The starting design was a 77-residue helical minibinder against the molecular chaperone DnaJ from Opitutae, possibly a single domain of that protein.

Target sequence: MKKSEIFLPKVAAKPGNMLFRFSLGQALYDEGETTSAIPHLKECANSREDWMLPRILLGKAMLADGQDANAKPILEAALQLAVEQDHDDPAKELRSILADF

Starting design: QEEEDLEERAREALEVLKQMPEEARREVLERFFEKVGQYPEDFDFDDEDSYEALLNLIVSGGEDFLERLAKAVEEVQ

Computed backbone of the complex, before any changes:
């Protein structure tokens, strides 16, 4: 069973649970359903200003979906969080992605 | 391969966490969520789905997240 099929009903039952919503968005992204992943990852990012991971995944999903202009500010915010929270590997990846803009 | 090793190691770490007394589990997770800057309020200690979602978060965060979980466990034990 796909992870998205596991987490979709859990998100439906508890729509405010952002940990479940993040799992759904991540599963959809990993399964290649980038268009479907975006609204869930956006909800997670909007729920907290300081949450790095959904911003990384949202930006990447937007790039895969051809939304480069929308992705850029999200990835920039993710990089700031990665630096502030001492996540060295994500920061290195984000700098590499942003260098291509 | 490297991601498969990370997922299995994360599952093993979470099994250790599940065997701890409830108060210790809560303290570990509070320290872990603080170390990674995440959402401790969303975690339901009585819900296996919450642990699966935590696994997914750790795998998404990579080796760094797993190391921070291990450190949080050491600090409580």
């Amino acid at each position: 069973m796909k992870k998205s099929e596991i987490f979709l009903p859990k998100v439906a039952a508890k729509p405010g649970n952002m940990l479940f919503r993040f799992s759904l968005g991540q599963a959809l992204y990993d399964e290649g359903e980038t268009t479907s992943a975006i609204p869930h990852l956006k909800e997670c990012a909007n729920s907290r200003e300081d949450w790095m991971l959904p911003r990384i995944l949202l930006g990447k999903a937007m790039l895969a979906d051809g939304q480069d202009a929308n992705a850029k500010p999200i990835l920039e915010a993710a990089l700031q969080l990665a630096v502030e929270q001492d996540h060295d590997d994500p920061a290195k990846e984000l700098r590499s992605i942003l260098a291509d803009f | 391969q490297e991601e498969e090793d990370l997922e299995e190691r994360a599952r093993e770490a979470l099994e250790v966490l599940k065997q701890m007394p409830e108060e210790a589990r809560r303290e570990v997770l509070e320290r872990f969520f603080e170390k990674v800057g995440q959402y401790p309020e969303d975690f339901d200690f009585d819900d296996e789905d919450s642990y699966e979602a935590l696994l997914n978060l750790i795998v998404s965060g990579g080796e760094d997240f797993l190391e921070r979980l291990a450190k949080a466990v050491e600090e409580v034990q």

Helix 3 of the binder formed the center of the interface. Its Ala53 and Leu57 lay across the target's Phe7, Leu19, Phe20, Phe22 and Leu53, while its Asp49 and Asn56 made polar contacts alongside. Helix 4 reached the target's Met52, Leu53 and the loop around His87, and the binder's loop residue Gln38 met target Trp51. All structures and effects on binding described here were computed, not measured in experiments.

## Variant 1: positions 49 and 60

D49R/S60E was predicted to be highly advantageous. Arg49 gave up a salt bridge to target Lys10 but reached Ile6, and binder Asp47 took over the pairing with Lys10. Ser60 had touched only target Phe22. The longer Glu60 also lay against target Leu53 and Leu57 and hydrogen-bonded to Gln26, which may have outweighed its closeness to the like-charged Asp30. Both substitutions entered the baseline.

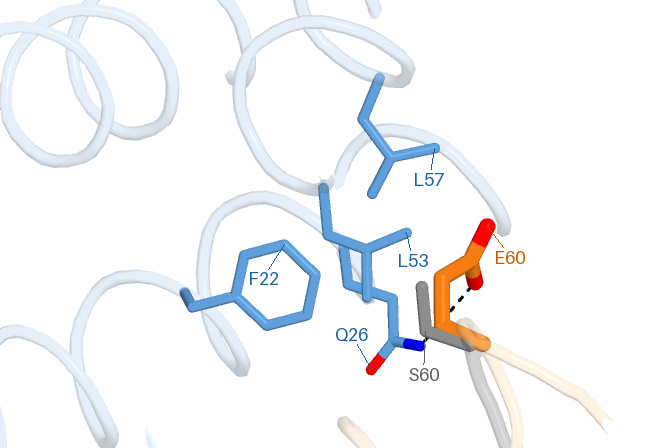
S60E beside target Phe22, Gln26, Leu53 and Leu57, with the old side chain gray, the new one orange and target residues blue. These views use one predicted model apiece and draw its polar contacts as dashes; the text counts only contacts that most of the models share.

## Variant 2: positions 52 and 68

E52P/R68E made binding far less likely, by the model. No reliable pose emerged. In the baseline, Glu52 rested on target Phe7, and Arg68 hydrogen-bonded to the backbone of target Gln85 and Asp86. Glutamate cannot donate those bonds and proline tends to disrupt a helix, so either change could have been responsible.

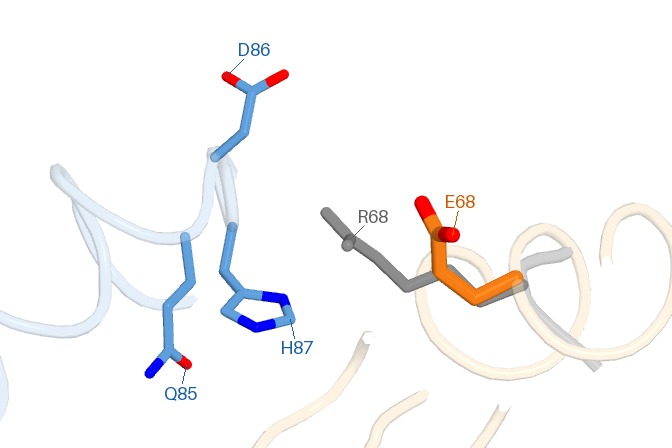
R68E laid onto the earlier design's pose, near target Gln85, Asp86 and His87.

## Variant 3: positions 54 and 68

L54I/R68L was expected to reduce affinity sharply. Again the binder could not be placed with confidence. Leu54 had only grazed target Leu19, whereas leucine at 68 removed the donors that had held the target's backbone. Together with the previous variant, this suggested a need for Arg68.

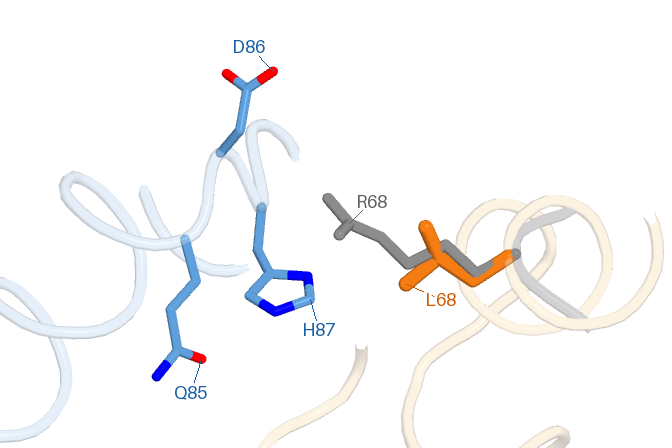
R68L superimposed on the earlier design's pose, with target Gln85, Asp86 and His87.

## Variant 4: positions 49 and 65

R49D/F65H was predicted to be tolerated, with essentially no change. Asp49 reclaimed the salt bridge to target Lys10 from binder Asp47. His65 kept target Leu53 but lost Met52 and His87, while binder Asp64 settled against His87 and Pro90. These exchanges may have balanced out, and the baseline stayed as it was.

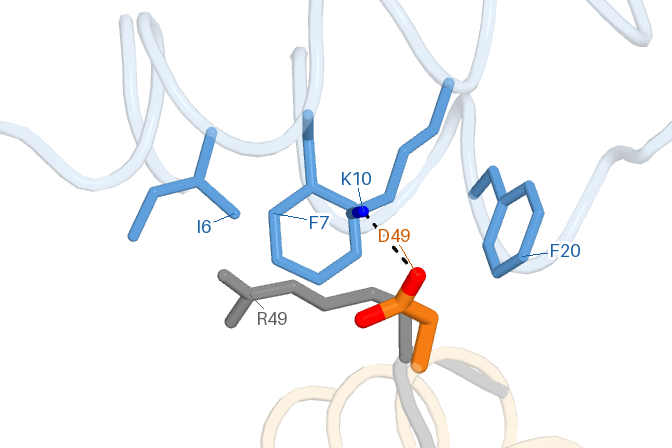
R49D among target Ile6, Phe7, Lys10 and Phe20.

## Variant 5: positions 49, 56 and 57

The model rated R49V/N56L/L57F much less likely to bind. All three side chains found new packing: Val49 on target Phe7, Leu56 on Lys3 and Phe7, and Phe57 on Trp51. However, Leu56 could not make asparagine's hydrogen bonds to target Lys3 and Ser23. Extra hydrophobic contact apparently did not make up for lost polar bonds or a changed fit.

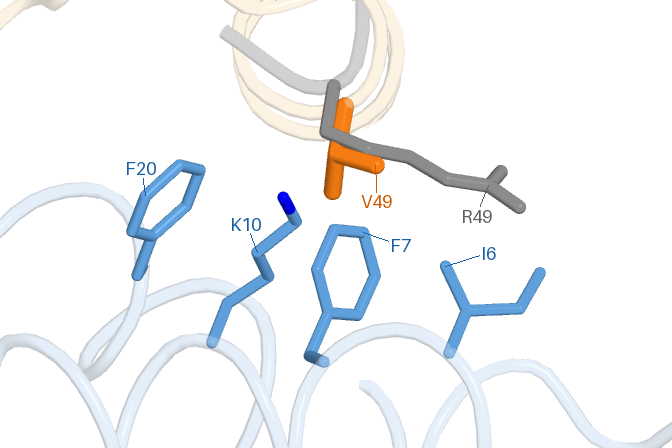
R49V next to target Ile6, Phe7, Lys10 and Phe20.

## Variant 6: positions 35 and 65

For K35E/F65H, the prediction was severely damaging. His65 again retained only target Leu53, and Glu35, like the lysine before it, scarcely reached target Gln85 and His87. Since F65H had been tolerated in variant 4, suspicion fell on the charge reversal at 35, although the contacts did not explain the loss.

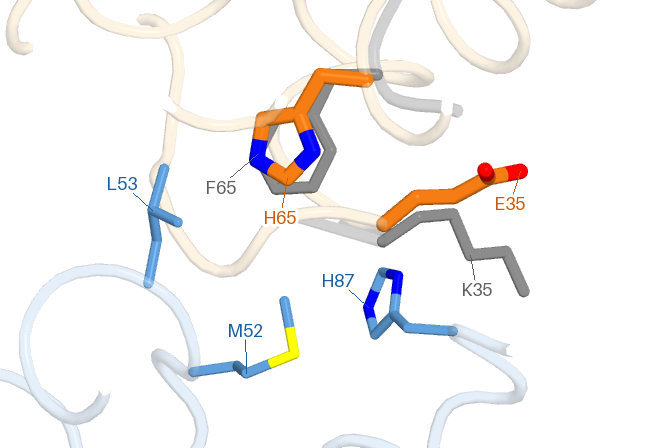
F65H and K35E, with target Met52, Leu53 and His87.

## Variant 7: positions 47, 57 and 60

A steep drop in affinity was expected from D47E/L57F/E60L. Glu47 kept the salt bridge to target Lys10 and added Phe20. Leu60 preserved glutamate's packing but lost its hydrogen bond to target Gln26. Phe57 again reached target Trp51, and binder Asn56 lost its bonds to Ser23 and Gln26, suggesting that the bulkier ring had nudged helix 3.

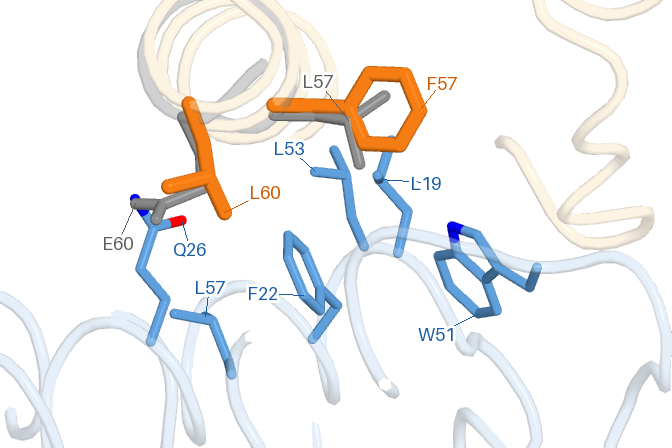
E60L and L57F against target Leu19, Phe22, Gln26, Trp51, Leu53 and Leu57.

## Variant 8: positions 52 and 57

E52D/L57F was also predicted to be very damaging. Asp52 still rested on target Phe7, and Phe57 once more added Trp51. Elsewhere, the binder's Asn56, Asp47 and Arg49 let go of target Ser23, Lys10 and Ile6, respectively. Phenylalanine at 57 was common to three poor variants and was plausibly too large, though it was never tested alone.

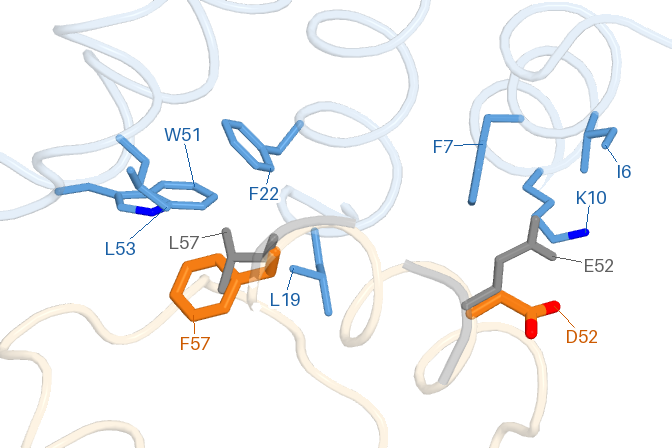
L57F and E52D, with target residues including Phe7, Leu19, Phe22, Trp51 and Leu53.

## Variant 9: positions 35 and 53

With K35R/A53V, modelled binding became far less likely. The complex had no dependable pose. Ala53 had fitted among target Phe7, Leu19 and Phe20, where a branched valine may have lacked room. The change at the peripheral Lys35 could also have contributed.

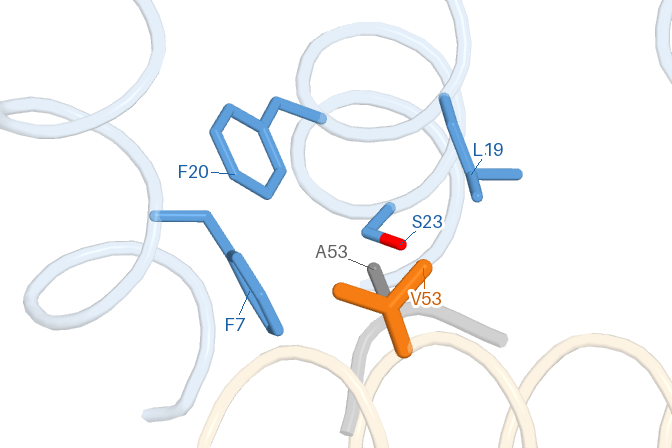
A53V among target Phe7, Leu19, Phe20 and Ser23.

## Variant 10: positions 42, 53 and 65

D42V/A53S/F65I was expected to lower affinity greatly. Ser53 gained a hydrogen bond to target Ser23 but lost Phe7 and Phe20, consistent with a site that suits a small nonpolar group. Ile65 made little of phenylalanine's contact with the target. Val42 stayed on target Asn17, now bonding through its backbone.

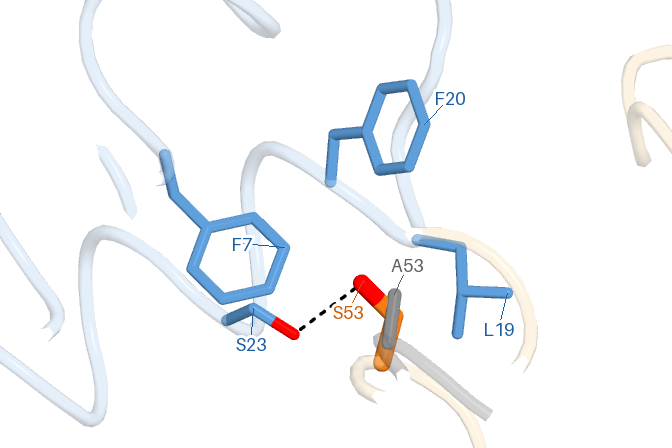
A53S near target Phe7, Leu19, Phe20 and Ser23.

## Variant 11: positions 49 and 56

R49S/N56E came out as strongly damaging in the prediction. Ser49 hydrogen-bonded to target Lys10 but no longer reached Ile6. Glu56 formed a salt bridge with target Lys3, yet the bonds from this position to Ser23 and Gln26 disappeared. The new charge pair was probably a poor substitute for asparagine's shorter amide.

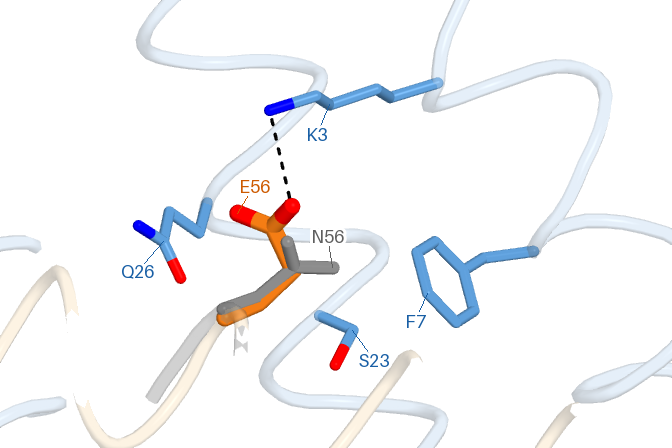
N56E with target Lys3, Phe7, Ser23 and Gln26.

## Variant 12: positions 37 and 38

G37H/Q38A was more likely to bind, by the model. Gly37 had barely reached the target, whereas His37 hydrogen-bonded to its Asp50 and lay against Asp50 and Gln85. Ala38 maintained the contact with target Trp51 despite its smaller size. The new histidine contacts offered the likeliest explanation, and both substitutions joined the baseline.

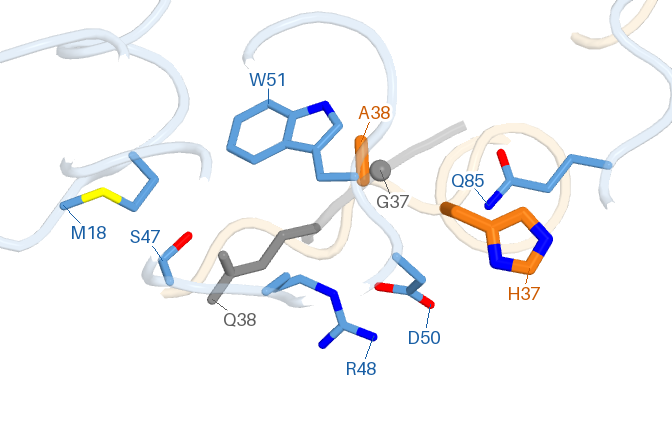
G37H and Q38A beside target residues including Arg48, Asp50, Trp51 and Gln85.

## Variant 13: positions 42, 57 and 60

The model pointed to a major reduction in affinity for D42A/L57E/E60L. Glu57 hydrogen-bonded to target Trp51 but lost Leu19, and it put a charge on a hydrophobic patch, which was probably costly. Leu60 lost target Gln26 and Leu57. Ala42 retained the backbone bond to target Asn17.

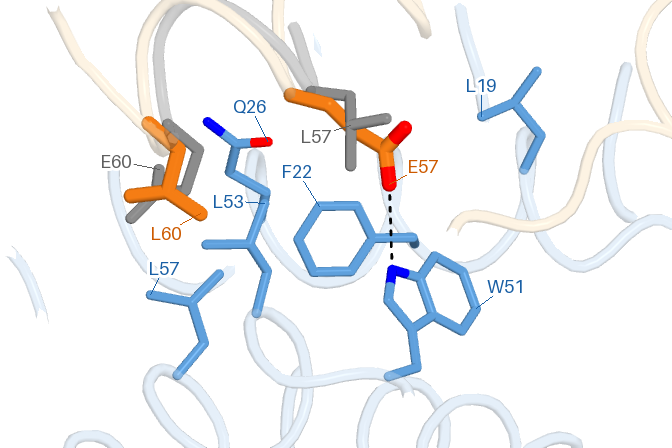
E60L and L57E facing target Leu19, Phe22, Gln26, Trp51, Leu53 and Leu57.

## Variant 14: positions 56, 64 and 65

N56W/D64Q/F65M was predicted to be damaging, though less so than the previous variant. Trp56 lay on target Lys3 and Phe7 but gave up the hydrogen bonds to Lys3 and Ser23. Gln64 traded a bond to target His87 for bonds to the Asp86 and Asp88 backbone, and Met65 touched only Leu53. As with the other replacements of Asn56, losing Ser23 may have mattered.

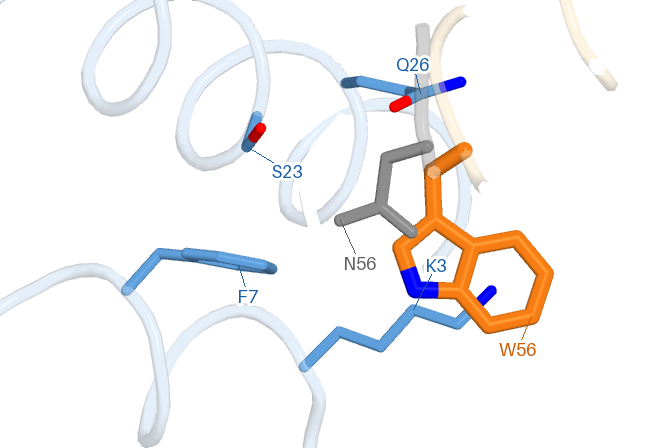
N56W alongside target Lys3, Phe7, Ser23 and Gln26.

## Variant 15: positions 50 and 54

S50F/L54V left expected affinity about the same. Phe50 made a fuller contact with target Leu19 than serine had, and Val54 remained marginal. Binder Pro40 also gained Leu19 as Phe43 lost it, so the packing seemed mostly to have been redistributed. Neither substitution was kept.

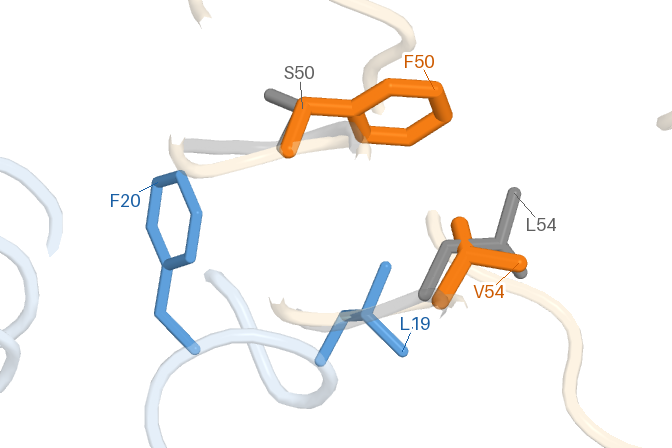
S50F and L54V near target Leu19 and Phe20.

## Variant 16: positions 2, 39 and 49

E2S/Y39N/R49D was expected to enhance affinity. Position 2 had no lasting target contact before or after. Asn39 largely withdrew from target Arg48, but binder His37 gained a backbone hydrogen bond there, and binder Asp42 engaged Met18. Asp49 again took target Lys10 from Asp47. Because R49D had brought no gain in variant 4, the loop's rearrangement may have been what helped. All three substitutions were carried forward.

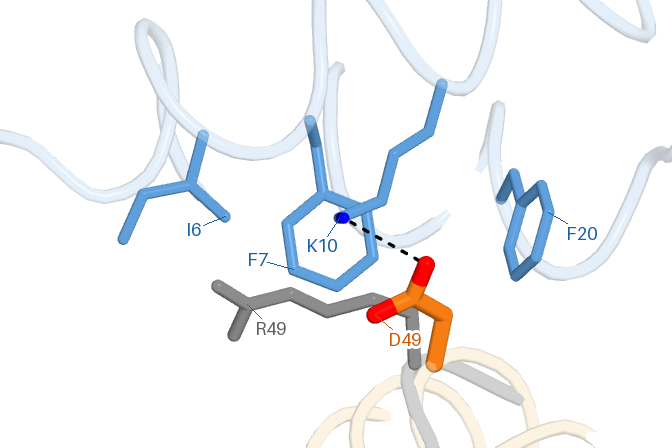
R49D with target Ile6, Phe7, Lys10 and Phe20.

## Variant 17: positions 35 and 36

By the model, K35S/V36H was much less likely to bind. Both positions only skimmed the target, before and after. Binder Asp42 lost its packing on target Met18, and Asp64 came away from His87 and Pro90, although Phe65 gained His87. The effect may have been indirect, arising from a disturbance at the end of helix 2.

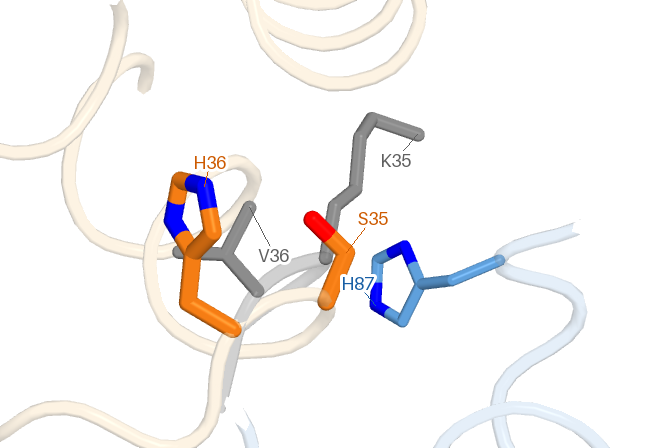
V36H and K35S near target His87.

## Variant 18: positions 9, 18 and 65

R9Q/K18R/F65H was predicted to be tolerated, without benefit. The two helix 1 positions made no steady contact with the target. His65 kept target Leu53 and lost Met52, again suggesting that histidine could stand in for phenylalanine here. The baseline was unchanged.

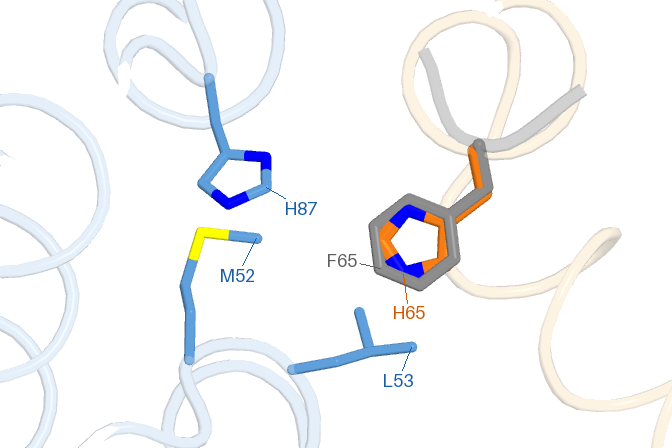
F65H beside target Met52, Leu53 and His87.

## The resulting design

Variant 16 was the best overall. It had a confidently modelled interface and was predicted to be far more likely to bind than the start, from which it differed by E2S/G37H/Q38A/Y39N/S60E. Position 49 had returned to aspartate.

Final design: QSEEDLEERAREALEVLKQMPEEARREVLERFFEKVHANPEDFDFDDEDSYEALLNLIVEGGEDFLERLAKAVEEVQ

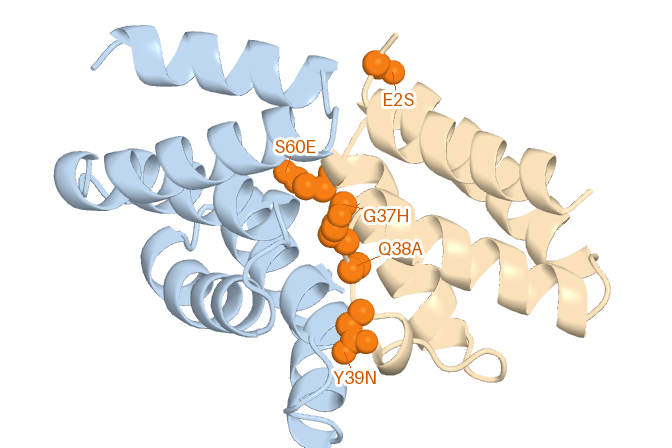
The whole final complex, with the target pale blue, the binder pale orange and side chains that differ from the start as orange spheres.

## What the target wants

Every variant combined substitutions, so preferences at single positions are inferences. The predictions favor a closely fitted hydrophobic center on helix 3, with a small Ala53 among target Phe7, Leu19 and Phe20, and a medium-sized Leu57 against target Leu19, Phe22 and Leu53.

Around that center, they favor polar side chains of the right reach. Binder Asn56 bonds to target Lys3 and Ser23, and Glu60 combines packing with a bond to target Gln26. Target Lys10 takes an acidic partner from binder position 49 or 47. On helix 4, Arg68 donates hydrogen bonds to the backbone of target Gln85 and Asp86, Asp64 meets His87, and phenylalanine or histidine at 65 covers target Leu53. In the binder's loop, His37 and a small residue at 38 suit the target's Asp50, Gln85 and Trp51.

The predictions argue against bulk or polarity at binder position 53, an aromatic ring or a charge at 57, leucine at 60, and replacing Asn56 or Arg68. Lys35 also merits caution, since every variant that changed it fared much worse despite its scant contact with the target.